User: An arginine sits on a strand of BamE, a bacterial outer membrane protein assembly factor, amid leucines and valines. What does a nanobody need to fit this site?

Target: MRFTTLCLALSAFVLLACGPPSKHDILSKAETITTKSELEAELGSPSERSKLGPIETWTYQAKDGEVTFLITGDVVRLQATD

Starting nanobody: EVQLVESGGGLVQPGGSLTLSCAASGFTISDREMAWYRQAPGKKRELVAFIAPDGSTYYMDSVKGRFTISRDNAKNSVYLQMNSLRAEDTAVYYCAAIEDDTNRISWGQGTLVTVSS

Here is the predicted structure of the unmutated complex.
């Protein structure tokens, strides 16, 4: 069983699997998020991480594309959607 | 109104050099994190170079030693010196200003760099 969204109470035994979120769902949740820990708590681990000195880029897969956040000094910013 | 205007793009041969400029208006760059991004056709926009207010600079691995980001606070401008250009450097280059206290990035319109023989 594959989960693209971390659903704690939905552990792998539920017949209905959570599908990947849309870009809109990710962006809506991110509107209230300002820190790296909040982002990970709300959206889970990203599909990709990269680091360039003190700068991190976190990319989340969505059913209709990707959402990429820029993180500097623990502050989260929307970098791009595609 | 915050604006970033890139210039200096063009056609250049492999091994050549270009200097990109980014003129900022509507805000002062001196206390801002500034960056250059690029986007090649069919690829994601990627961070190329970053300069912090304290002057620290950071580069993606593929451009280290070839590209230099700098700022001139008196001209309210950021530059990207690109040397030893390769075909894979072909992209639209975007200047970006990063707010310390918001979740926004301000983008310019981009300038096209084409590296081709």
């Amino acid at each position: 069983m594959r989960f693209t969204t971390l659903c704690l109470a939905l552990s792998a035994f539920v017949l209905l699997a959570c599908g990947p979120p849309s870009k809109h769902d990710i962006l809506s949740k991110a509107e209230t998020i300002t820190t790296k820990s909040e982002l990970e708590a709300e959206l889970g681990s990203p599909s990709e991480r990269s680091k360039l000195g003190p700068i991190e880029t976190w990319t989340y897969q969505a059913k209709d594309g990707e959402v990429t956040f820029l993180i500097t000094g623990d502050v989260v910013r929307l970098q791009a959607t595609d | 109104e915050v604006q970033l205007v890139e210039s200096g793009g063009g056609l250049v041969q492999p091994g050549g050099s270009l200097t990109l400029s980014c003129a900022a208006s509507g805000f002062t760059i001196s206390d801002r994190e500034m960056a250059w991004y690029r986007q090649a056709p069919g690829k994601k926009r990627e961070l190329v170079a970053f300069i912090a207010p304290d002057g620290s600079t950071y580069y993606m691995d593929s451009v280290k030693g070839r590209f230099t980001i700098s700022r001139d606070n008196a001209k309210n401008s950021v530059y990207l010196q690109m040397n030893s250009l390769r075909a894979e450097d072909t992209a639209v280059y975007y200047c970006a200003a990063i707010e310390d206290d918001t979740n926004r990035i301000s983008w310019g319109q981009g300038t096209l760099v084409t590296v081709s023989s």

Expert: Each round compares a set of binder edits with the baseline, the best design so far. All structures and binding changes here are computed predictions, with no laboratory measurement behind them. Residues are numbered sequentially along each chain, not by an antibody scheme.

User: The first round is Tyr59→Ser + Ile105→Leu. Tyr59 in CDR2 grazes target Leu52, while Ile105 in CDR3 rests on target Leu70 and Gln79. What happens?

Expert: Predicted binding is about the same, so the baseline stays. Ser59 and Leu105 keep those contacts, and binder Asn103 gains a backbone hydrogen bond with target Leu78. Leucine probably serves as a similarly sized hydrophobic substitute.

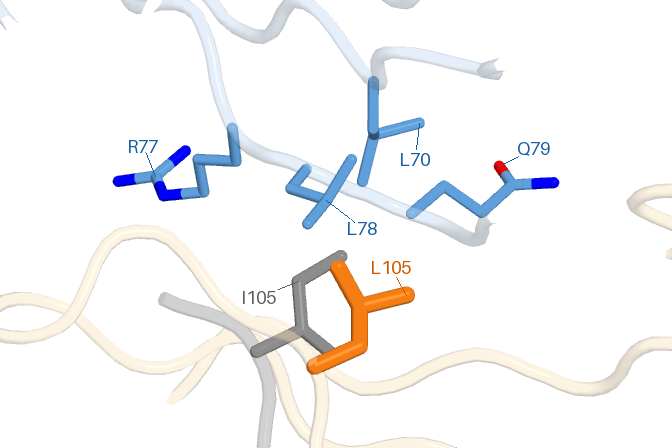
Ile105→Leu, with the old side chain gray, the new one orange, and target Leu70, Arg77, Leu78 and Gln79 blue. Dashes in these pictures mark polar contacts in a single prediction; the text follows the consensus of the predictions, so the two can differ.

User: What about Tyr58→His? This CDR2 tyrosine lies against target Leu52, Gly53, Pro54 and Ile55.

Expert: The variant is a comparable predicted binder and is not kept. His58 holds all those contacts except target Ile55, which binder Leu47 picks up. A smaller polar ring seems able to cover this loop.

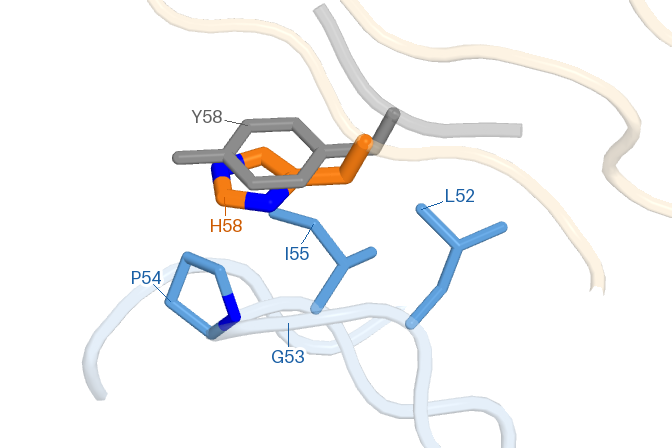
Tyr58→His beside target Leu52, Gly53, Pro54 and Ile55.

User: And Tyr58→His + Asn103→Thr? Asn103 in CDR3 only skims target Val76, Arg77 and Leu78.

Expert: Predicted binding is essentially unchanged, and the baseline stands. His58 reaches everything the tyrosine does, and Thr103 remains peripheral, which may explain the tolerance. Binder Lys44 loses its packing against target Glu66.

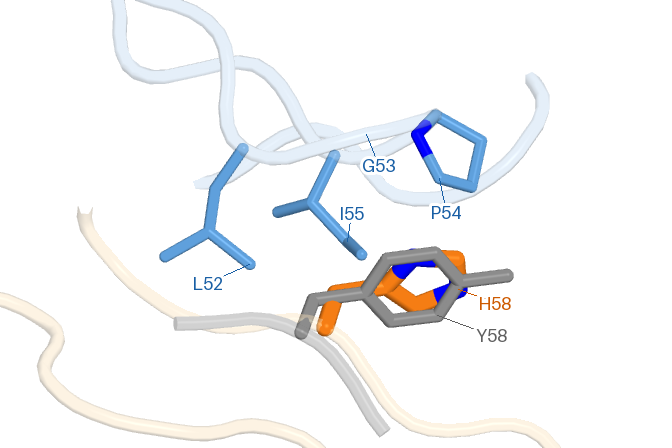
Tyr58→His with the target stretch from Leu52 to Ile55.

User: Next is Tyr59→Gly + Ile105→Glu, changing the residues near target Leu52 and against target Leu70 and Gln79.

Expert: The pair is predicted to destabilize the complex greatly, and no reliable pose emerges. A charge beside target Leu70 may be costly, or glycine may loosen the binder's backbone. This round cannot separate the two.

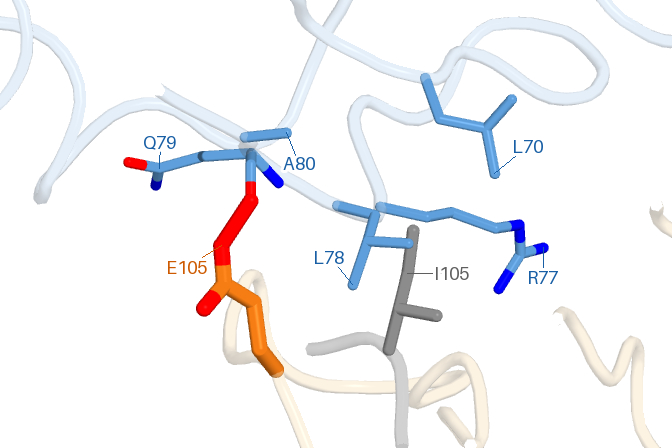
Ile105→Glu near target Leu70 and Arg77 through Ala80.

User: How does Tyr58→Leu fare, replacing the ring along target Leu52 to Ile55?

Expert: It gives a far poorer predicted binder, with no dependable placement. Hydrophobicity alone appears insufficient: a flat ring probably lies against target Gly53 and Pro54 better than a branched chain does.

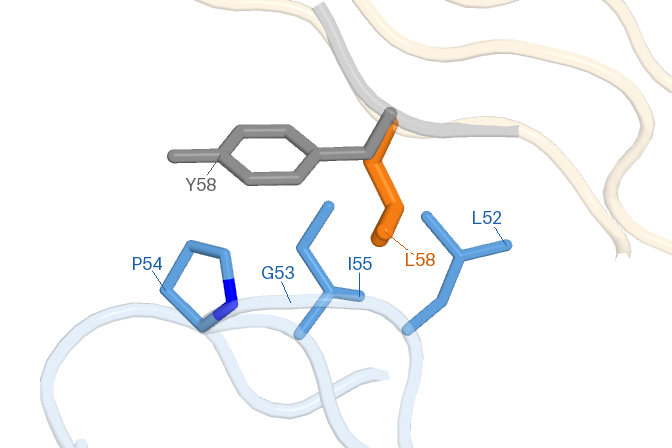
Tyr58→Leu laid onto the baseline pose, beside target Leu52 to Ile55.

User: What of Ile98→Tyr + Glu99→Asp in CDR3? Ile98 touches target Leu70 and Arg77, and Glu99 has a backbone hydrogen bond to that arginine.

Expert: Predicted binding is reduced, and the new contacts are uncertain. Tyrosine may be too bulky for the space by target Leu70 and Arg77, though either edit could contribute.

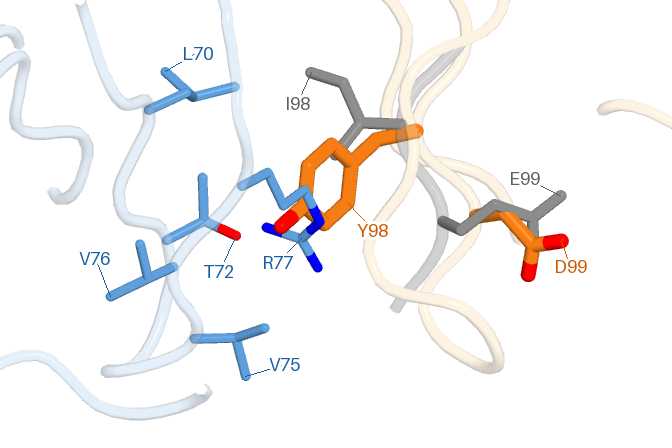
Ile98→Tyr + Glu99→Asp laid onto the baseline pose, near target Leu70, Thr72 and Arg77.

User: Suppose the edit is Tyr58→Glu, at the ring covering the target's Gly53 and Pro54 loop.

Expert: That is predicted to destabilize the complex. The pose is unresolved, but a carboxylate plausibly suits this nonpolar stretch poorly, since it gives up water without meeting an opposite charge.

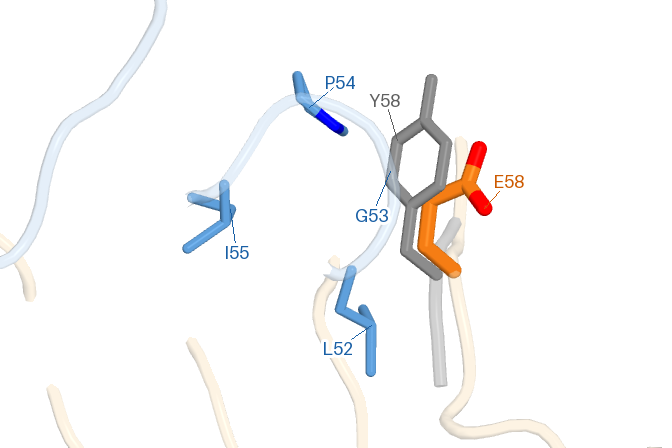
Tyr58→Glu alongside target Leu52, Gly53, Pro54 and Ile55.

User: And Tyr58→Phe + Asn103→Glu, changing that same ring and the residue skimming target Val76 to Leu78?

Expert: Predicted binding is sharply reduced, with no trustworthy pose. Phenylalanine lacks the polar group that tyrosine and histidine both offer, which could matter, but the new charge at binder position 103 could equally be responsible.

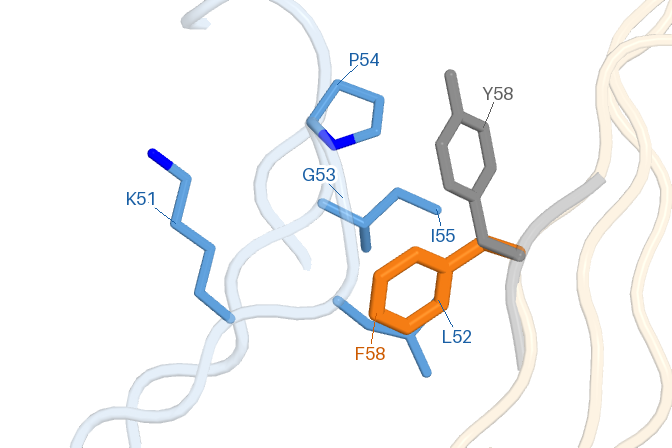
Tyr58→Phe laid onto the baseline pose, with target Lys51 through Ile55.

User: What does Ile98→Gln do, where isoleucine leans on target Leu70 and Arg77?

Expert: It is predicted to destabilize the complex severely, leaving the contacts uncertain. The target's leucine and the hydrocarbon stem of its arginine likely favor a nonpolar partner over an amide.

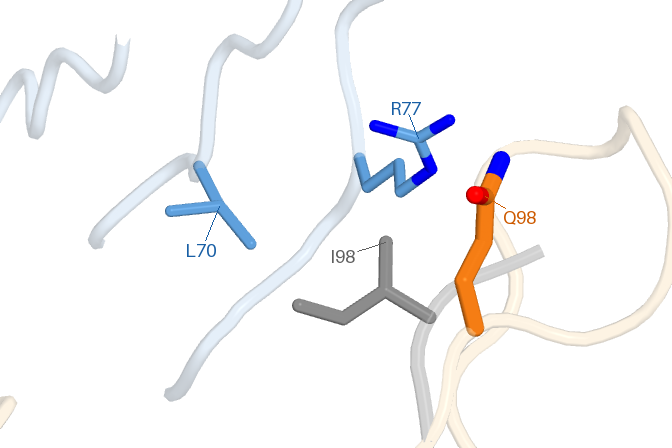
Ile98→Gln laid onto the baseline pose, by target Leu70 and Arg77.

User: Consider Tyr58→Val + Tyr59→Ser. The first tyrosine covers target Leu52 to Ile55, and the second just brushes that leucine.

Expert: This is a much poorer predicted binder, without a settled pose. Ser59 is tolerated in the first round, so suspicion falls on the short, ringless valine, although it is not tested alone.

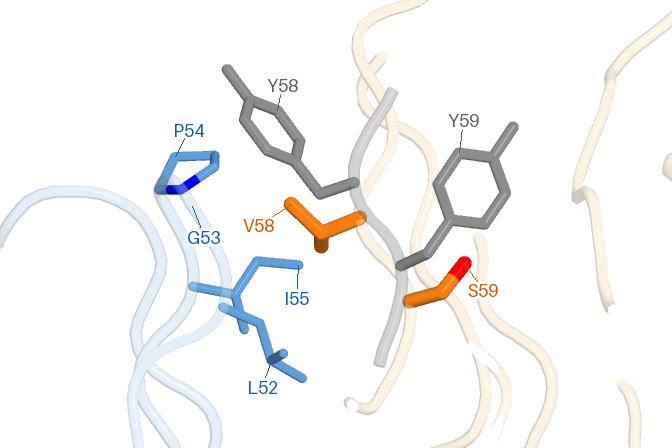
Tyr58→Val + Tyr59→Ser next to target Leu52 through Ile55.

User: How about Tyr58→Met + Glu99→Trp, at the ring on the target loop and the backbone link to target Arg77?

Expert: Predicted binding is greatly reduced, and the binder cannot be placed reliably. Losing the ring would fit the earlier rounds, but the bulky tryptophan may also interfere.

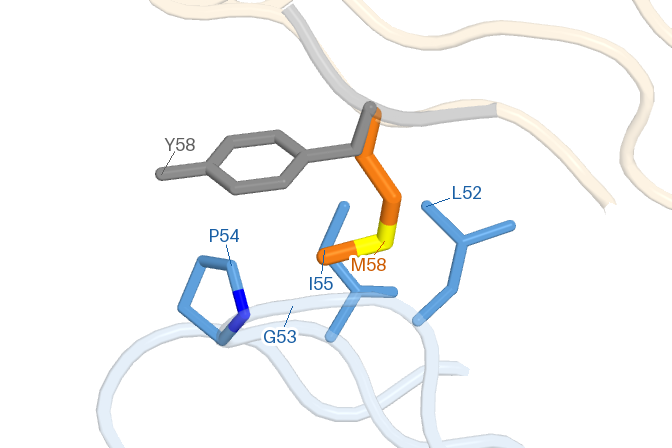
Tyr58→Met laid onto the baseline pose, against target Leu52 to Ile55.

User: Next comes Pro53→Tyr + Ile105→Leu. Binder Pro53 in CDR2 has no consistent target contact, and Ile105 meets target Leu70 and Gln79.

Expert: The pair is predicted to stabilize the complex and becomes the baseline. Tyr53 also lacks a steady contact, Leu105 keeps target Leu70 but loses Gln79, and binder Asn103 gains a backbone hydrogen bond with target Leu78. That bond appears in the first round without benefit, so the contacts do not explain the gain. An indirect effect of Tyr53 on CDR2 is possible.

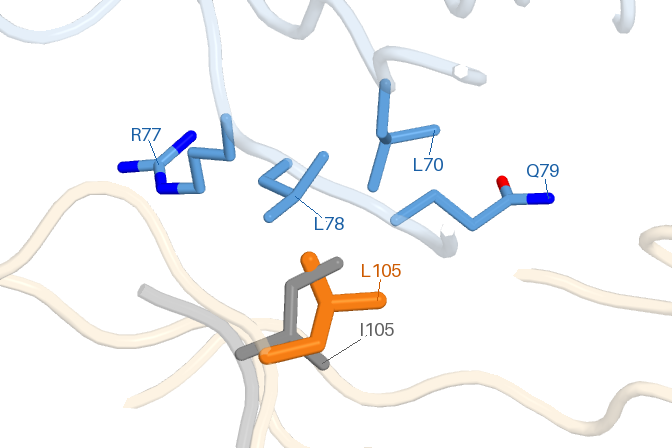
Ile105→Leu among target Leu70, Arg77, Leu78 and Gln79.

User: What follows from Glu33→Leu + Glu99→Trp? Glu33 in CDR1 lightly touches target Thr72, and Glu99 has its backbone bond to target Arg77.

Expert: The result is a far poorer predicted binder with no clear pose. Both edits remove negative charge, which might weaken attraction to the target's arginine, but neither is isolated.

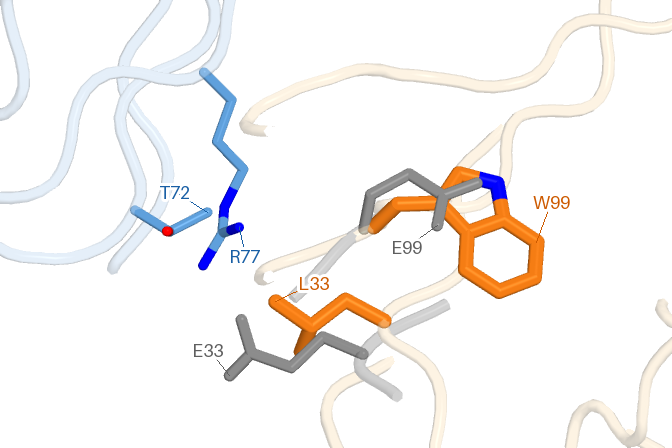
Glu33→Leu + Glu99→Trp with target Thr72 and Arg77.

User: And Tyr59→Ile + Leu105→Tyr? Tyr59 grazes target Leu52, and Leu105 sits against target Leu70.

Expert: Together they are predicted to destabilize the complex strongly. No pose is dependable. Tyrosine may crowd the spot by target Leu70, though Ile59 could share the blame.

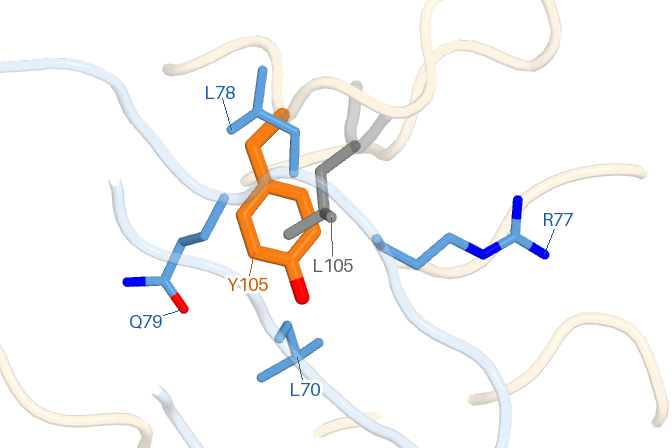
Leu105→Tyr near target Leu70 and Arg77 through Gln79.

User: What about Ile98→Glu, at the isoleucine touching target Leu70 and Arg77?

Expert: Predicted binding is greatly reduced. Glu98 forms a salt bridge with target Arg77 but loses Leu70, while binder Tyr58 gains target Ile55 and binder Leu105 gains target Gln79. As with glutamine, a polar group seems unsuited here, and pairing the charges apparently cannot replace nonpolar packing.

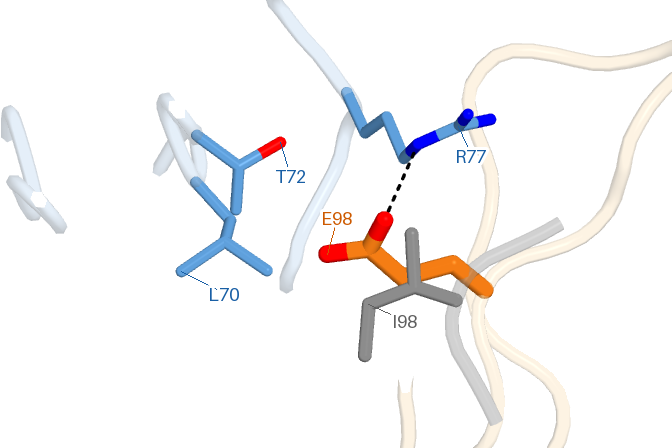
Ile98→Glu beside target Leu70, Thr72 and Arg77.

User: How does Phe50→Leu + Tyr58→His do? In this baseline, Phe50 in CDR2 contacts target Ile55 and Thr72, and Tyr58 covers target Leu52 to Pro54.

Expert: It makes a much poorer predicted binder whose placement is uncertain. His58 is tolerated on the starting design, so losing the broad Phe50 ring is the likelier cause, though shrinking both side chains together may matter.

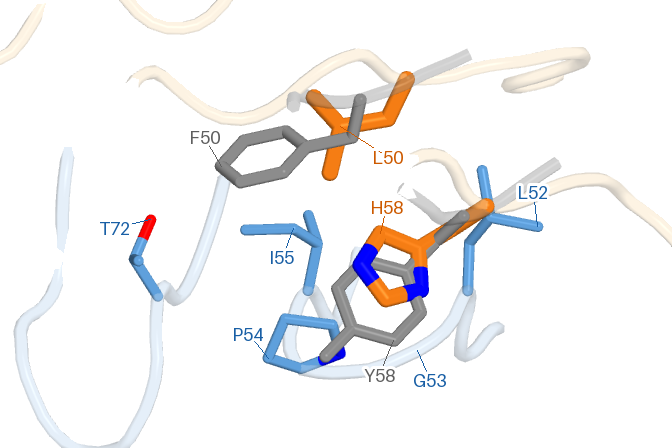
Phe50→Leu + Tyr58→His with target Leu52 through Ile55 and Thr72.

User: And Ile98→Met, again at the contact with target Leu70 and Arg77?

Expert: Predicted binding is improved, and Met98 joins the baseline. It touches the same target residues, so any explanation lies in finer fit. Methionine is nonpolar, unbranched and flexible, and may settle along the leucine and the arginine's stem more snugly.

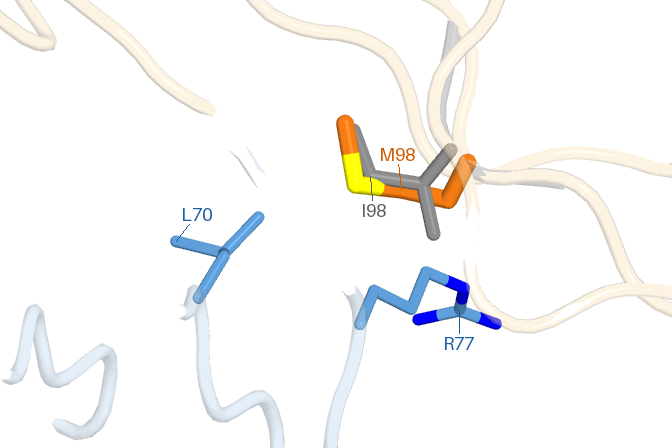
Ile98→Met against target Leu70 and Arg77.

User: What does Glu99→Asp do alone, given the backbone hydrogen bond to target Arg77?

Expert: It leaves predicted binding about level, so Glu99 stays. Asp99 only brushes the arginine, while binder Leu105 gains a backbone hydrogen bond with target Leu78 and contact with Gln79, perhaps compensating. This points toward Tyr98 as the trouble in the earlier pairing, although the baseline differs.

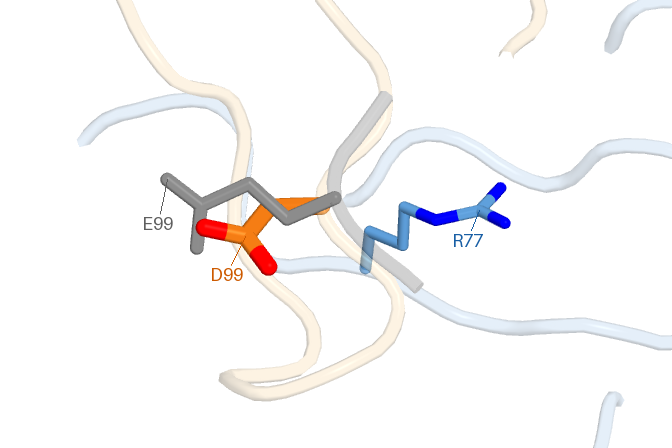
Glu99→Asp next to target Arg77.

User: What about Asp100→Thr + Leu105→Ile? Asp100 in CDR3 just reaches target Arg77, and Leu105 now rests on target Leu70 and Arg77.

Expert: This is a better predicted binder, and both edits are kept. Thr100 has no stable target contact, Ile105 spans target Leu70, Arg77 and Gln79, and binder Asn103 loses its backbone bond with target Leu78. The wider packing may help, but the credit cannot be divided between the edits.

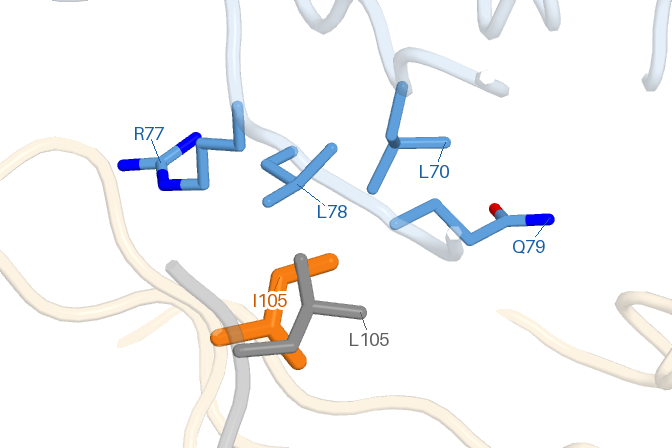
Leu105→Ile with target Leu70, Arg77, Leu78 and Gln79.

User: Which design is best overall?

Expert: It is this latest baseline: EVQLVESGGGLVQPGGSLTLSCAASGFTISDREMAWYRQAPGKKRELVAFIAYDGSTYYMDSVKGRFTISRDNAKNSVYLQMNSLRAEDTAVYYCAAMETDTNRISWGQGTLVTVSS

It carries Pro53→Tyr + Ile98→Met + Asp100→Thr, with position 105 back at isoleucine. It is a far better predicted binder than the start, and its interface is modelled with moderate confidence.

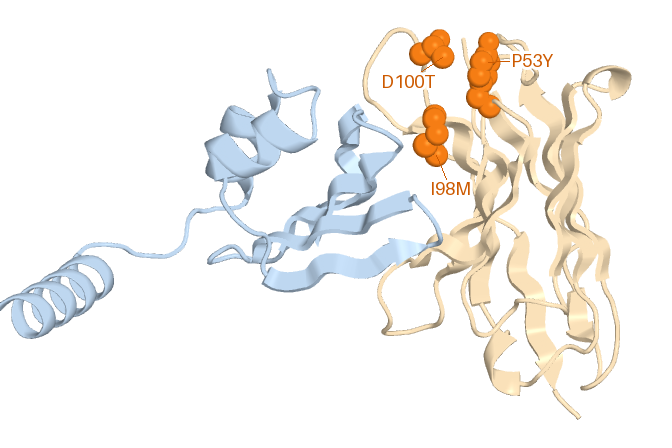
The whole final complex, with the target pale blue, the binder pale orange and the side chains that differ from the start as orange spheres.

User: So what does this target want from a binder?

Expert: The predictions favor nonpolar, nonaromatic side chains over target Leu70 and Arg77: methionine ahead of isoleucine at binder position 98, and isoleucine or leucine at 105. Along target Leu52 to Pro54, they favor a ring with a polar group at binder position 58, tyrosine or histidine, with binder Phe50 covering target Ile55 and Thr72.

Around these patches, binder Glu33 hydrogen bonds to target Thr72, and binder Glu99 keeps its backbone bond to target Arg77. In the binder's framework, Lys44 forms salt bridges with target Glu48 and Glu66, Leu47 meets target Leu52 and Ile55, and Tyr37 and Trp107 engage target Gln79, though no round tests these positions. Binder Tyr53 and Thr100 arrive in favorable pairs, without steady contacts to explain a role.

The predictions disfavor glutamine or glutamate at binder position 98, even with a salt bridge, and leucine or glutamate at 58. With less certainty, since the edits come in pairs, they also argue against binder Leu50, Val58, Met58, Phe58, Tyr98, Trp99, and glutamate or tyrosine at 105.